Scientist: What surface does this nanobody cover on its target, a four helix bundle protein from an unclassified Flavobacterium?

The target sequence is: MDINKPKFAKIFNFEDRLVRFAGECIIFSRKLEKTFEHDYYKNQLIRSSGSSSLNYGEAQGTITDKDFIFKISLSIKELKESRNSLKILDYIKAGIEEERNDLLTEVEELIAISSKMMNNKRI

The starting nanobody is: EVQLVESGGGLVQPGGSLRLSCAASGFTGIIYYMGWFRQAPGQEREFVALINMITGRTDYEDSAKGRFTISRDNAKNTVYLQMNSLKPEDTGVYFCAAVLLDEWKDGEFQYWGQGTQVTVSS

Structure prediction before any mutation:
């Protein structure tokens, strides 16, 4: 009888995690109050979280380590901007607390993983 | 050559404890996740616990929550599974698994150990 190696359904594809994070930021943002401060930081959050995934996609297409480091650094920058937008929204208690906390947790992990990728390639 | 070597299995009475270890060697890249799976005779291999080797974030199957603790020692590329309050239902072969950051494949662990036997019986 052949031994079957089990598949675990955890999402390990990092680009898919970035896309999901951006999508969840949009879903969270749809539930915010319509005020200047909520609108301002939700727009920044949507832009930066989306940009992080796009910059990572460009990094995957690079040929040299130098180009990869540059493109991934842009993705990391956008993730850090997303984190600060979420922290500001957290300070003012914007939106659904559980969703906001889940996003804050995920963005920290995404920053740590992408930073590890960049540091592994540095000259 | 990538190797995962489990240890710490054995025979224990219900309510007892065991600490499993899995030492990883031969990796040329960054270890992304490590985890534990178990297989009882005649059954499929089941998820037990998972740890992100970069961030330390953990996840557990429902029956392991509160009884089992996965931990890591990055200096040794080793993960541990502390198993407390063991039950006969926990009996099986426990396998260590790993995936590298640069070898991502659609939710699959790429590397597996040979397993260590855990038997819980009175």
């Amino acid at each position: 009888m052949d031994i079957n190696k089990p598949k675990f359904a955890k999402i390990f594809n990092f680009e898919d995690r970035l896309v999901r994070f951006a999508g969840e930021c949009i879903i969270f943002s749809r539930k915010l109050e319509k005020t200047f401060e909520h609108d301002y930081y939700k727009n920044q959050l949507i832009r930066s979280s989306g940009s992080s995934s796009l910059n990572y996609g460009e990094a995957q297409g690079t040929i040299t380590d130098k180009d990869f480091i540059f493109k991934i650094s842009l993705s990391i920058k956008e993730l850090k901007e997303s984190r600060n937008s979420l922290k500001i929204l957290d300070y003012i208690k914007a939106g659904i607390e559980e969703e906001r906390n889940d996003l804050l947790t995920e963005v920290e992990e995404l920053i740590a993983i992408s930073s590890k990728m960049m540091n592994n390639k540095r000259i | 050559e990538v190797q995962l070597v489990e240890s710490g299995g054995g025979l224990v009475q219900p309510g007892g404890s065991l600490r499993l270890s899995c030492a990883a060697s031969g990796f040329t890249g960054i270890i992304y996740y490590m985890g534990w799976f178990r297989q009882a005779p005649g059954q499929e291999r089941e998820f037990v616990a998972l740890i992100n080797m970069i961030t330390g974030r953990t996840d557990y199957e429902d029956s392991a929550k509160g009884r089992f603790t996965i931990s890591r020692d990055n200096a040794k590329n080793t993960v541990y599974l502390q198993m407390n309050s063991l039950k006969p239902e926990d009996t099986g072969v426990y396998f260590c698994a790993a995936v590298l950051l640069d070898e991502w494949k659609d939710g699959e662990f790429q590397y597996w150990g040979q397993g260590t036997q855990v038997t819980v019986s009175s």

Colleague: It covers a stretch near the N-terminus and a face of the C-terminal helix. The target's Phe8, Phe12, Ile113 and Met117 offer a hydrophobic surface, bordered by the charged Lys7, Arg17, Glu109 and Lys116. Numbering runs sequentially along each chain, with no antibody scheme. All structures and binding effects here are computed, not measured. Each mutant is compared with the template, the best design so far.

Scientist: What happens with tryptophan in place of Tyr32 and aspartate in place of Gly107?

Colleague: Tyr32, in CDR1, lies against the target's Phe12 and Ile113 and hydrogen-bonds to Arg17. Gly107, in CDR3, shares a backbone hydrogen bond with target Phe8. The mutant is predicted to bind far worse. It has no reliable placement on the target, so crowding by either larger residue is only a guess.

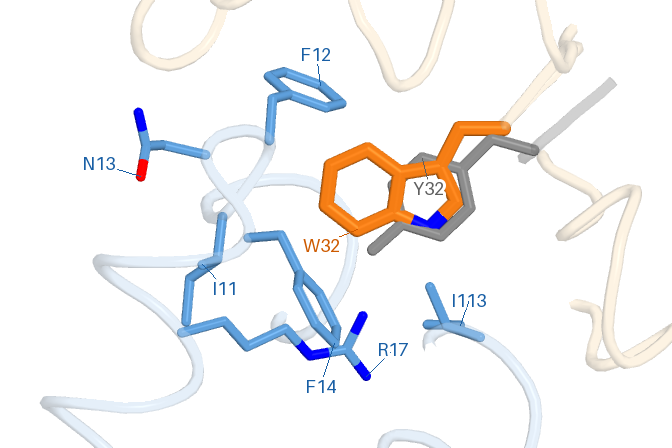
Tryptophan (orange) in place of Tyr32 (gray), with target residues including Phe12, Arg17 and Ile113 in blue. Each close-up shows one of several predicted models, with close polar atoms joined by dashes; only those that persist from model to model count as bonds in the text.

Scientist: And leucine in place of Ile31, glycine in place of Asp106 and threonine in place of Glu108?

Colleague: Ile31 in CDR1 and Asp106 in CDR3 make no consistent contact, while Glu108 forms a salt bridge with target Lys7. This is a predicted gain, and all three mutations enter the template. The binder shifts, Thr108 grazes target Asp2 and Phe12, and Leu31 and Gly106 remain unengaged. Binder Asp102 gains a hydrogen bond to target Tyr56, while Gly107 loses its backbone bond. Shedding two negative charges may let CDR3 settle differently, but no single mutation can take the credit.

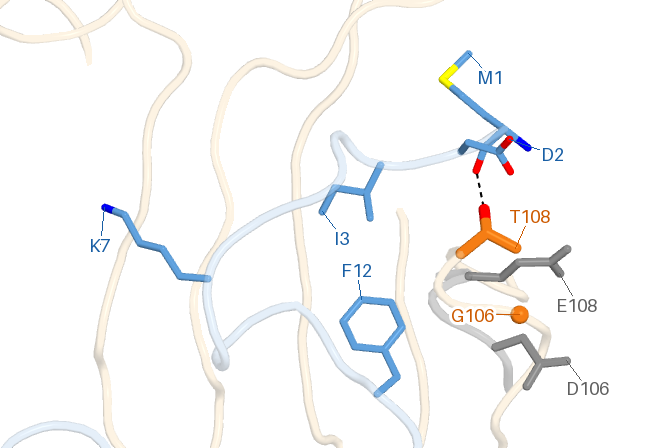
Threonine in place of Glu108 and glycine in place of Asp106, with target Asp2, Lys7 and Phe12.

Scientist: What about asparagine in place of Thr55?

Colleague: This CDR2 threonine rests against target Glu109 and hydrogen-bonds to it. The predicted loss is large, and no dependable binding pose emerges. Asparagine can form hydrogen bonds too, so the site probably suits the shorter reach and particular geometry of threonine's hydroxyl.

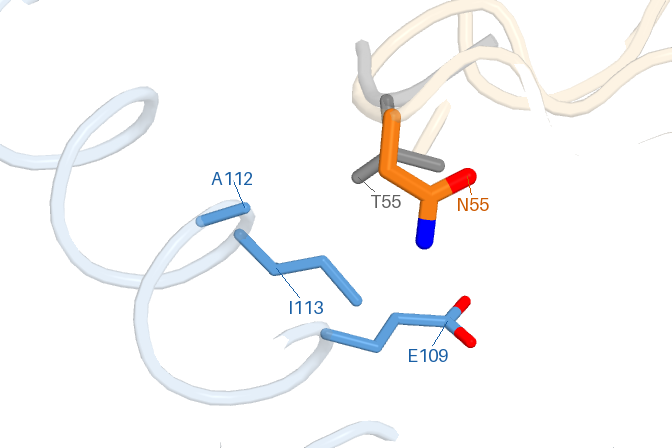
Asparagine in place of Thr55, with target Glu109, Ala112 and Ile113.

Scientist: Suppose we have tyrosine in place of Ile54 and leucine in place of Thr108?

Colleague: Ile54, in CDR2, sits against the target's Ile113 and Lys116, whereas Thr108 only brushes Asp2 and Phe12. This mutant is expected to be a much weaker binder. Its position on the target is uncertain. A tyrosine ring may be too bulky against the helix, though the leucine could also contribute.

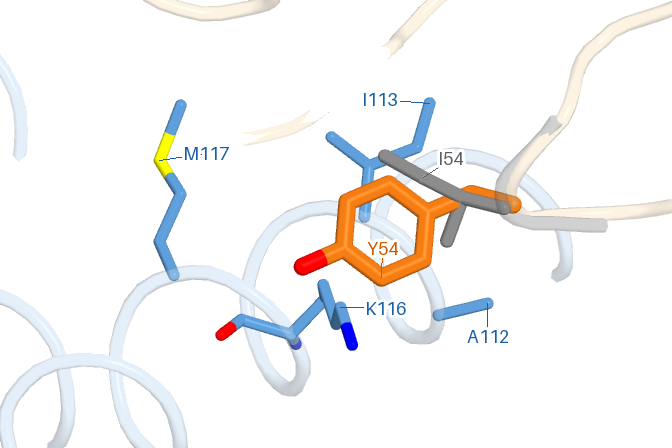
Tyrosine in place of Ile54, overlaid on the template's pose, with target Ile113 and Lys116.

Scientist: How about histidine in place of Tyr32, aspartate in place of Asn52 and arginine in place of Thr55?

Colleague: Tyr32 engages target Phe12, Ile113 and Arg17, and Thr55 bonds to Glu109. Asn52, in CDR2, lightly touches target Arg17, Glu109 and Ile113. The result is a far poorer predicted binder, with no trustworthy pose. Two hydrogen-bonding residues change at once, and aspartate might repel Glu109, but these effects cannot be separated.

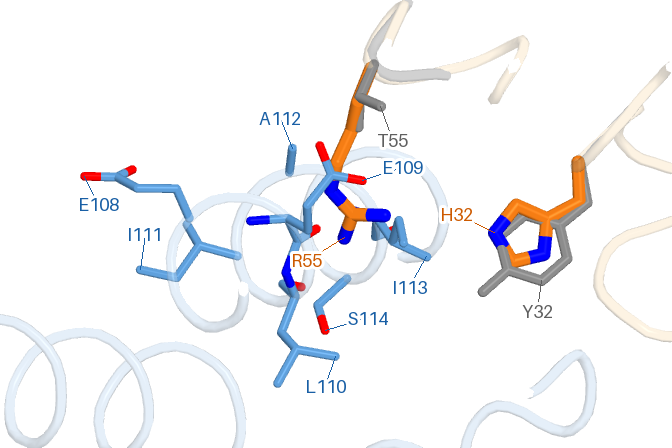
Arginine in place of Thr55 and histidine in place of Tyr32, overlaid on the template's pose, with target Glu109, Ala112 and Ile113.

Scientist: What comes of alanine in place of Trp104 and asparagine in place of Gly107?

Colleague: In CDR3, Trp104 covers target Phe12 and Asn13, and Gly107 now has no lasting contact. The mutant is predicted to bind better and becomes the template. Ala104 still meets Phe12, while Asn107 skims target Ile3, Lys10 and Phe12. Binder Gly106 gains a backbone-to-backbone hydrogen bond with Phe12, and Asp102 loses its bond to target Tyr56. Perhaps the pair lets the loop's main chain approach more closely.

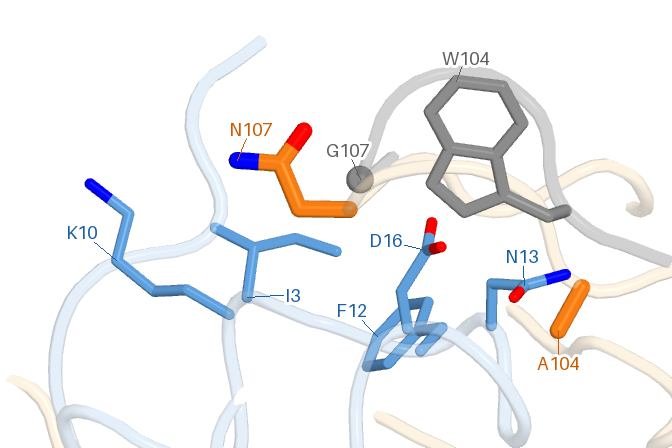
Asparagine in place of Gly107 and alanine in place of Trp104, with target Lys10, Phe12 and Asn13.

Scientist: And leucine in place of Thr55, with aspartate in place of Asn107?

Colleague: Here Thr55 simply leans on target Glu109, and Asn107 has those light contacts with Ile3, Lys10 and Phe12. The pair brings a predicted loss. Leu55 reaches target Ala112 as well as Glu109, Asp107 grazes Lys10 and Phe12, and binder Tyr33 picks up Lys10. A greasy side chain beside a carboxylate may be unfavorable, although the added charge could matter too.

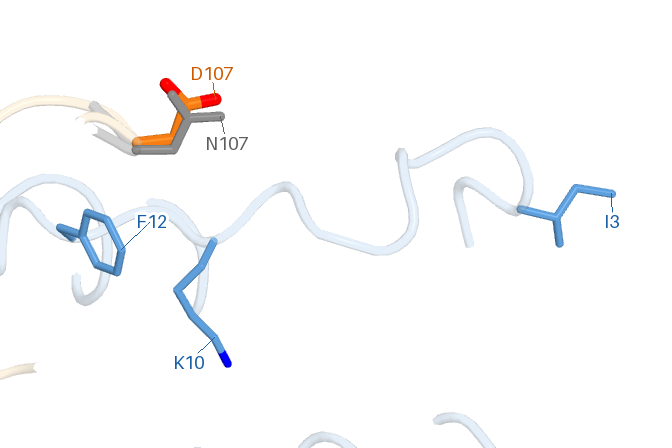
Aspartate in place of Asn107, with target Ile3, Lys10 and Phe12.

Scientist: What does tryptophan in place of Asn107 do?

Colleague: It replaces the same loosely touching asparagine, and predicted binding is essentially unchanged, so the template keeps Asn107. The indole spreads over target Lys5, Pro6, Ala9 and Lys10. Covering more surface here apparently brings no net benefit, and the contacts do not reveal why.

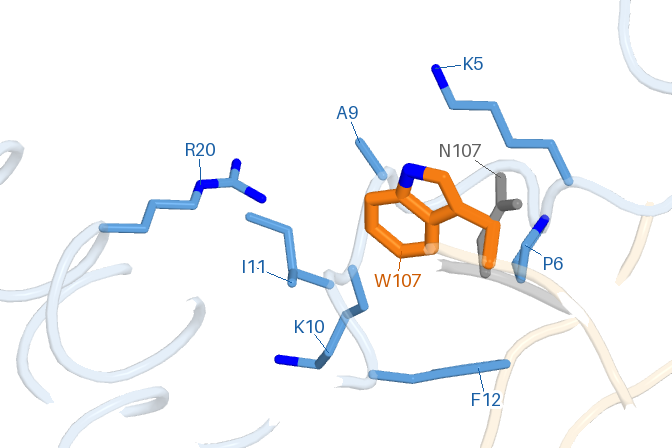
Tryptophan in place of Asn107, with target Lys5, Pro6, Ala9 and Lys10.

Scientist: And glycine in place of Asn107?

Colleague: That removes the side chain skimming target Ile3, Lys10 and Phe12 and restores the starting residue. The mutant is expected to be a stronger binder and is the new template. Gly107 only brushes target Phe8, Ala9 and Phe12, but contacts change elsewhere. Binder Asp59 forms a salt bridge with target Lys7, and the backbone of binder Lys105 bonds to Asn13. Tyr32 trades its hydrogen bond with Arg17 for one with the target's Ile11 backbone, while Gly106 loses its bond to Phe12. Glycine's backbone freedom plausibly allows this rearrangement.

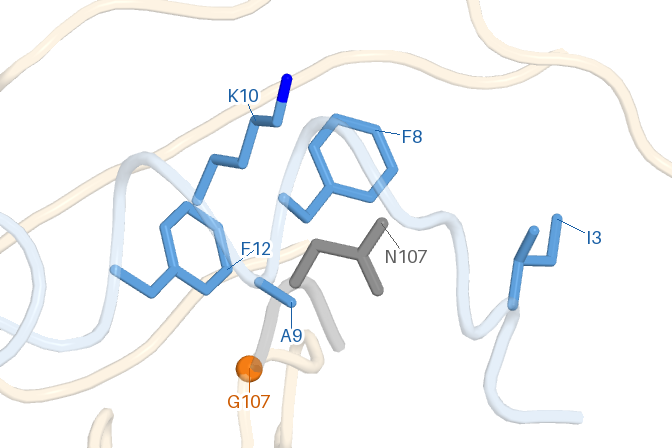
Glycine in place of Asn107, with target Phe8, Ala9 and Phe12.

Scientist: What about glycine in place of Ala104, arginine in place of Lys105 and glutamate in place of Thr108?

Colleague: These CDR3 residues contact the target's Phe12, Asn13 and Asn4, respectively. The mutant is a poorer predicted binder. All three replacements make only glancing contact, and the binder shifts. Some earlier hydrogen bonds return, but Tyr32 and Tyr33 lose target Ile11, and framework Phe37 loses target Ile3. Together the mutations may unseat the loop.

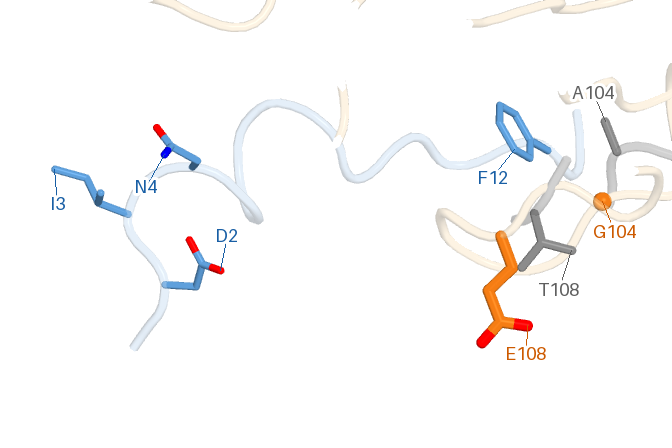
Glutamate in place of Thr108 and glycine in place of Ala104, with target Asn4 and Phe12.

Scientist: How does valine in place of Tyr32 fare?

Colleague: The tyrosine spans target Phe12 and Ile113 and bonds to the Ile11 backbone. Replacing it gives a large predicted loss. Valine scarcely reaches Ile113, and the binder moves. New contacts appear, such as binder Leu101 with target Phe14, but Thr55 loses its bond to Glu109 and binder Leu50 leaves Phe8. Lacking both ring and hydroxyl, valine probably cannot link the two parts of the site.

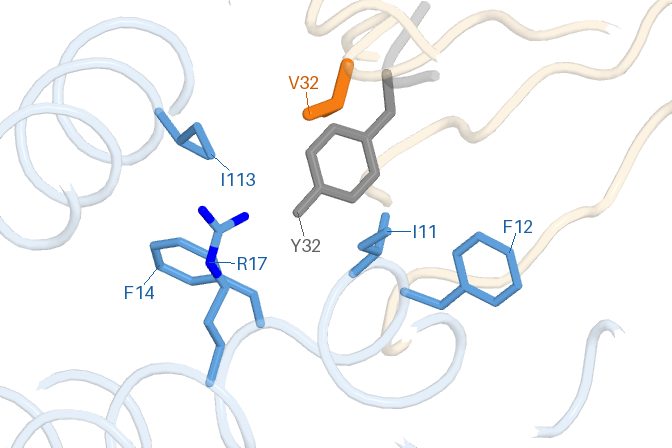
Valine in place of Tyr32, with target Ile11, Phe12 and Ile113.

Scientist: And glutamine in place of Ile30, together with asparagine in place of Thr55?

Colleague: Ile30, in CDR1, lies along target Lys116 and Asn120, and Thr55 hydrogen-bonds to Glu109. This mutant is predicted to bind worse. In a shifted pose, Gln30 keeps only Lys116, and Asn55 leaves Glu109 for target Ala112. That fits the idea that asparagine is a poor partner for Glu109 here, though the glutamine may share responsibility.

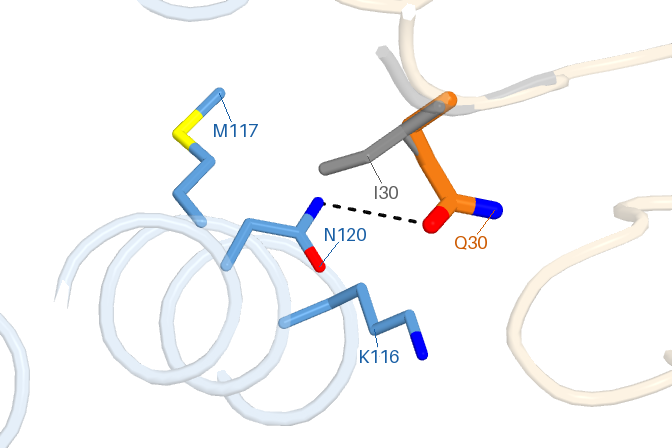
Glutamine in place of Ile30, with target Lys116, Met117 and Asn120.

Scientist: What of valine in place of Ile54, serine in place of Thr55 and glutamate in place of Gly107?

Colleague: Ile54 contacts target Ile113 and Lys116, Thr55 bonds to Glu109, and Gly107 grazes Phe8, Ala9 and Phe12. The combination is expected to be a weaker binder. Valine and serine retain those contacts, with valine adding Ala112. Glu107 settles against target Ala9, Lys10 and Phe12 and bonds to the Lys10 backbone. However, binder Tyr32, Tyr33 and Leu50 all lose target Ile11, which may outweigh the additions.

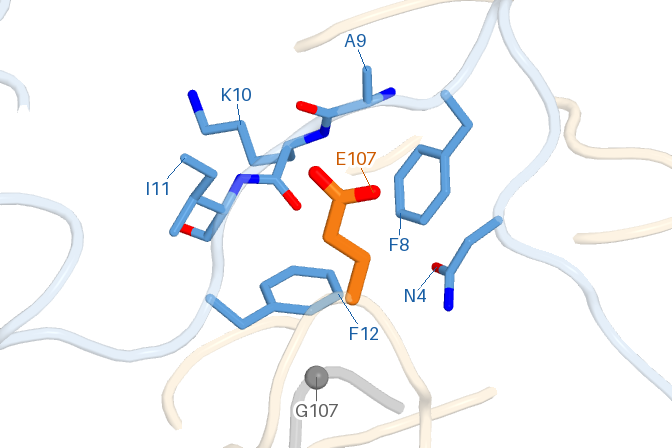
Glutamate in place of Gly107, with target Ala9, Lys10 and Phe12.

Scientist: What happens with tyrosine in place of Arg57?

Colleague: This CDR2 arginine forms a salt bridge with target Glu109. The mutation is a predicted loss. Tyrosine touches Glu109 and target Ala9 but cannot pair charges. The binder shifts, gaining hydrogen bonds through Tyr32 and Tyr33 while losing contacts with target Ile11 and Ile3. The missing positive charge is a likely cause.

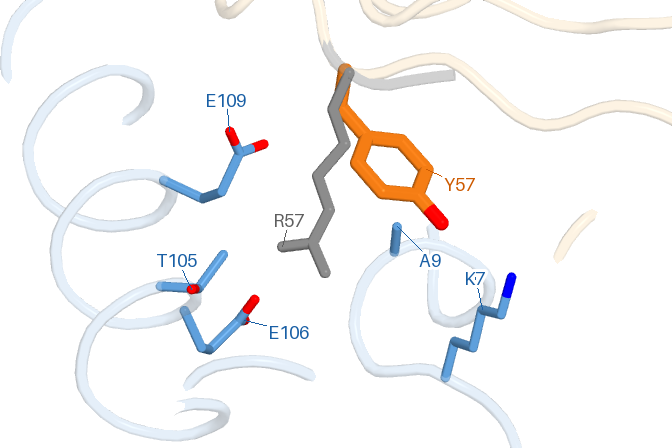
Tyrosine in place of Arg57, with target Ala9 and Glu109.

Scientist: And alanine in place of Val99?

Colleague: Val99, at the base of CDR3, rests on target Phe12. The mutant is predicted to bind much worse. Alanine makes no sustained contact, and the pose shifts, again giving up contacts with Ile11 and Ile3. Valine's two extra methyl groups probably fill space beside the Phe12 ring and help hold the binder in position.

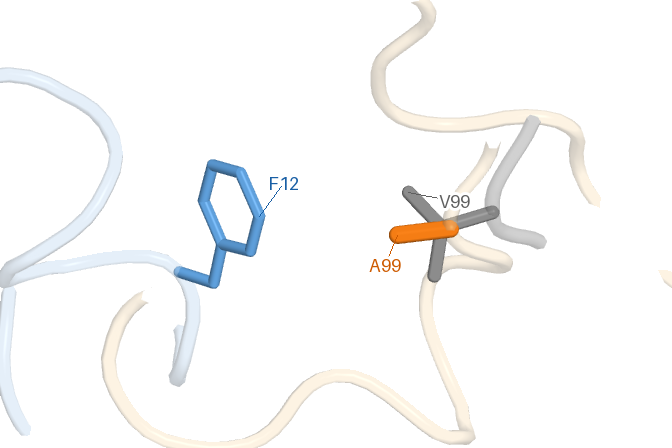
Alanine in place of Val99, with target Phe12.

Scientist: Which design comes out best overall?

Colleague: It has leucine in place of Ile31, alanine in place of Trp104, glycine in place of Asp106 and threonine in place of Glu108, with Gly107 as at the start. It is a far better predicted binder than the starting nanobody, and its interface is modelled with confidence.

Its sequence is: EVQLVESGGGLVQPGGSLRLSCAASGFTGILYYMGWFRQAPGQEREFVALINMITGRTDYEDSAKGRFTISRDNAKNTVYLQMNSLKPEDTGVYFCAAVLLDEAKGGTFQYWGQGTQVTVSS

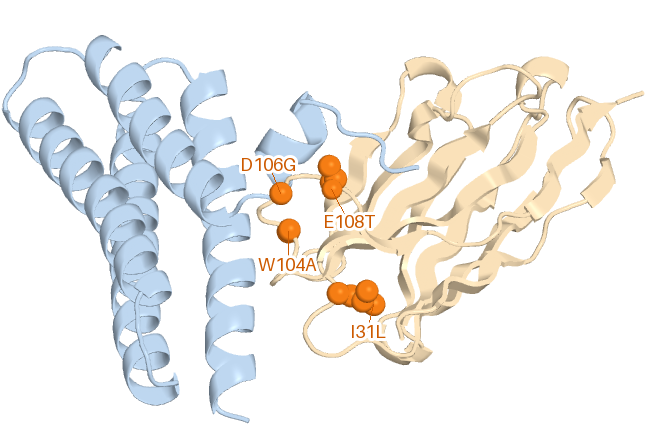
The whole final complex, with the target pale blue, the binder pale orange and side chains that differ from the start as orange spheres.

Scientist: So what does this target want from a binder?

Colleague: The predictions favor close hydrophobic cover of its two phenylalanines. The binder's Tyr32, Tyr33, Val99, Ala104 and Phe109 surround Phe12, while Phe37, Phe47, Leu50 and Phe109 meet Phe8. Along the C-terminal helix, the binder supplies aliphatic Ile30, Ile54 and Leu101. Single mutations give the clearest support to an aromatic, hydrogen-bonding residue at binder position 32, a branched hydrophobe at 99, and a small hydroxyl residue at 55 with a positive charge at 57, both facing target Glu109.

In CDR3, the predictions favor small, uncharged residues at 104, 106, 107 and 108, although only glycine at 107 is supported on its own. They argue against shrinking Tyr32 or Val99, enlarging Thr55 or removing the charge of Arg57. With less certainty, since those mutations come in groups, they also disfavor a bulky ring at 54 and acidic residues at 107 or 108.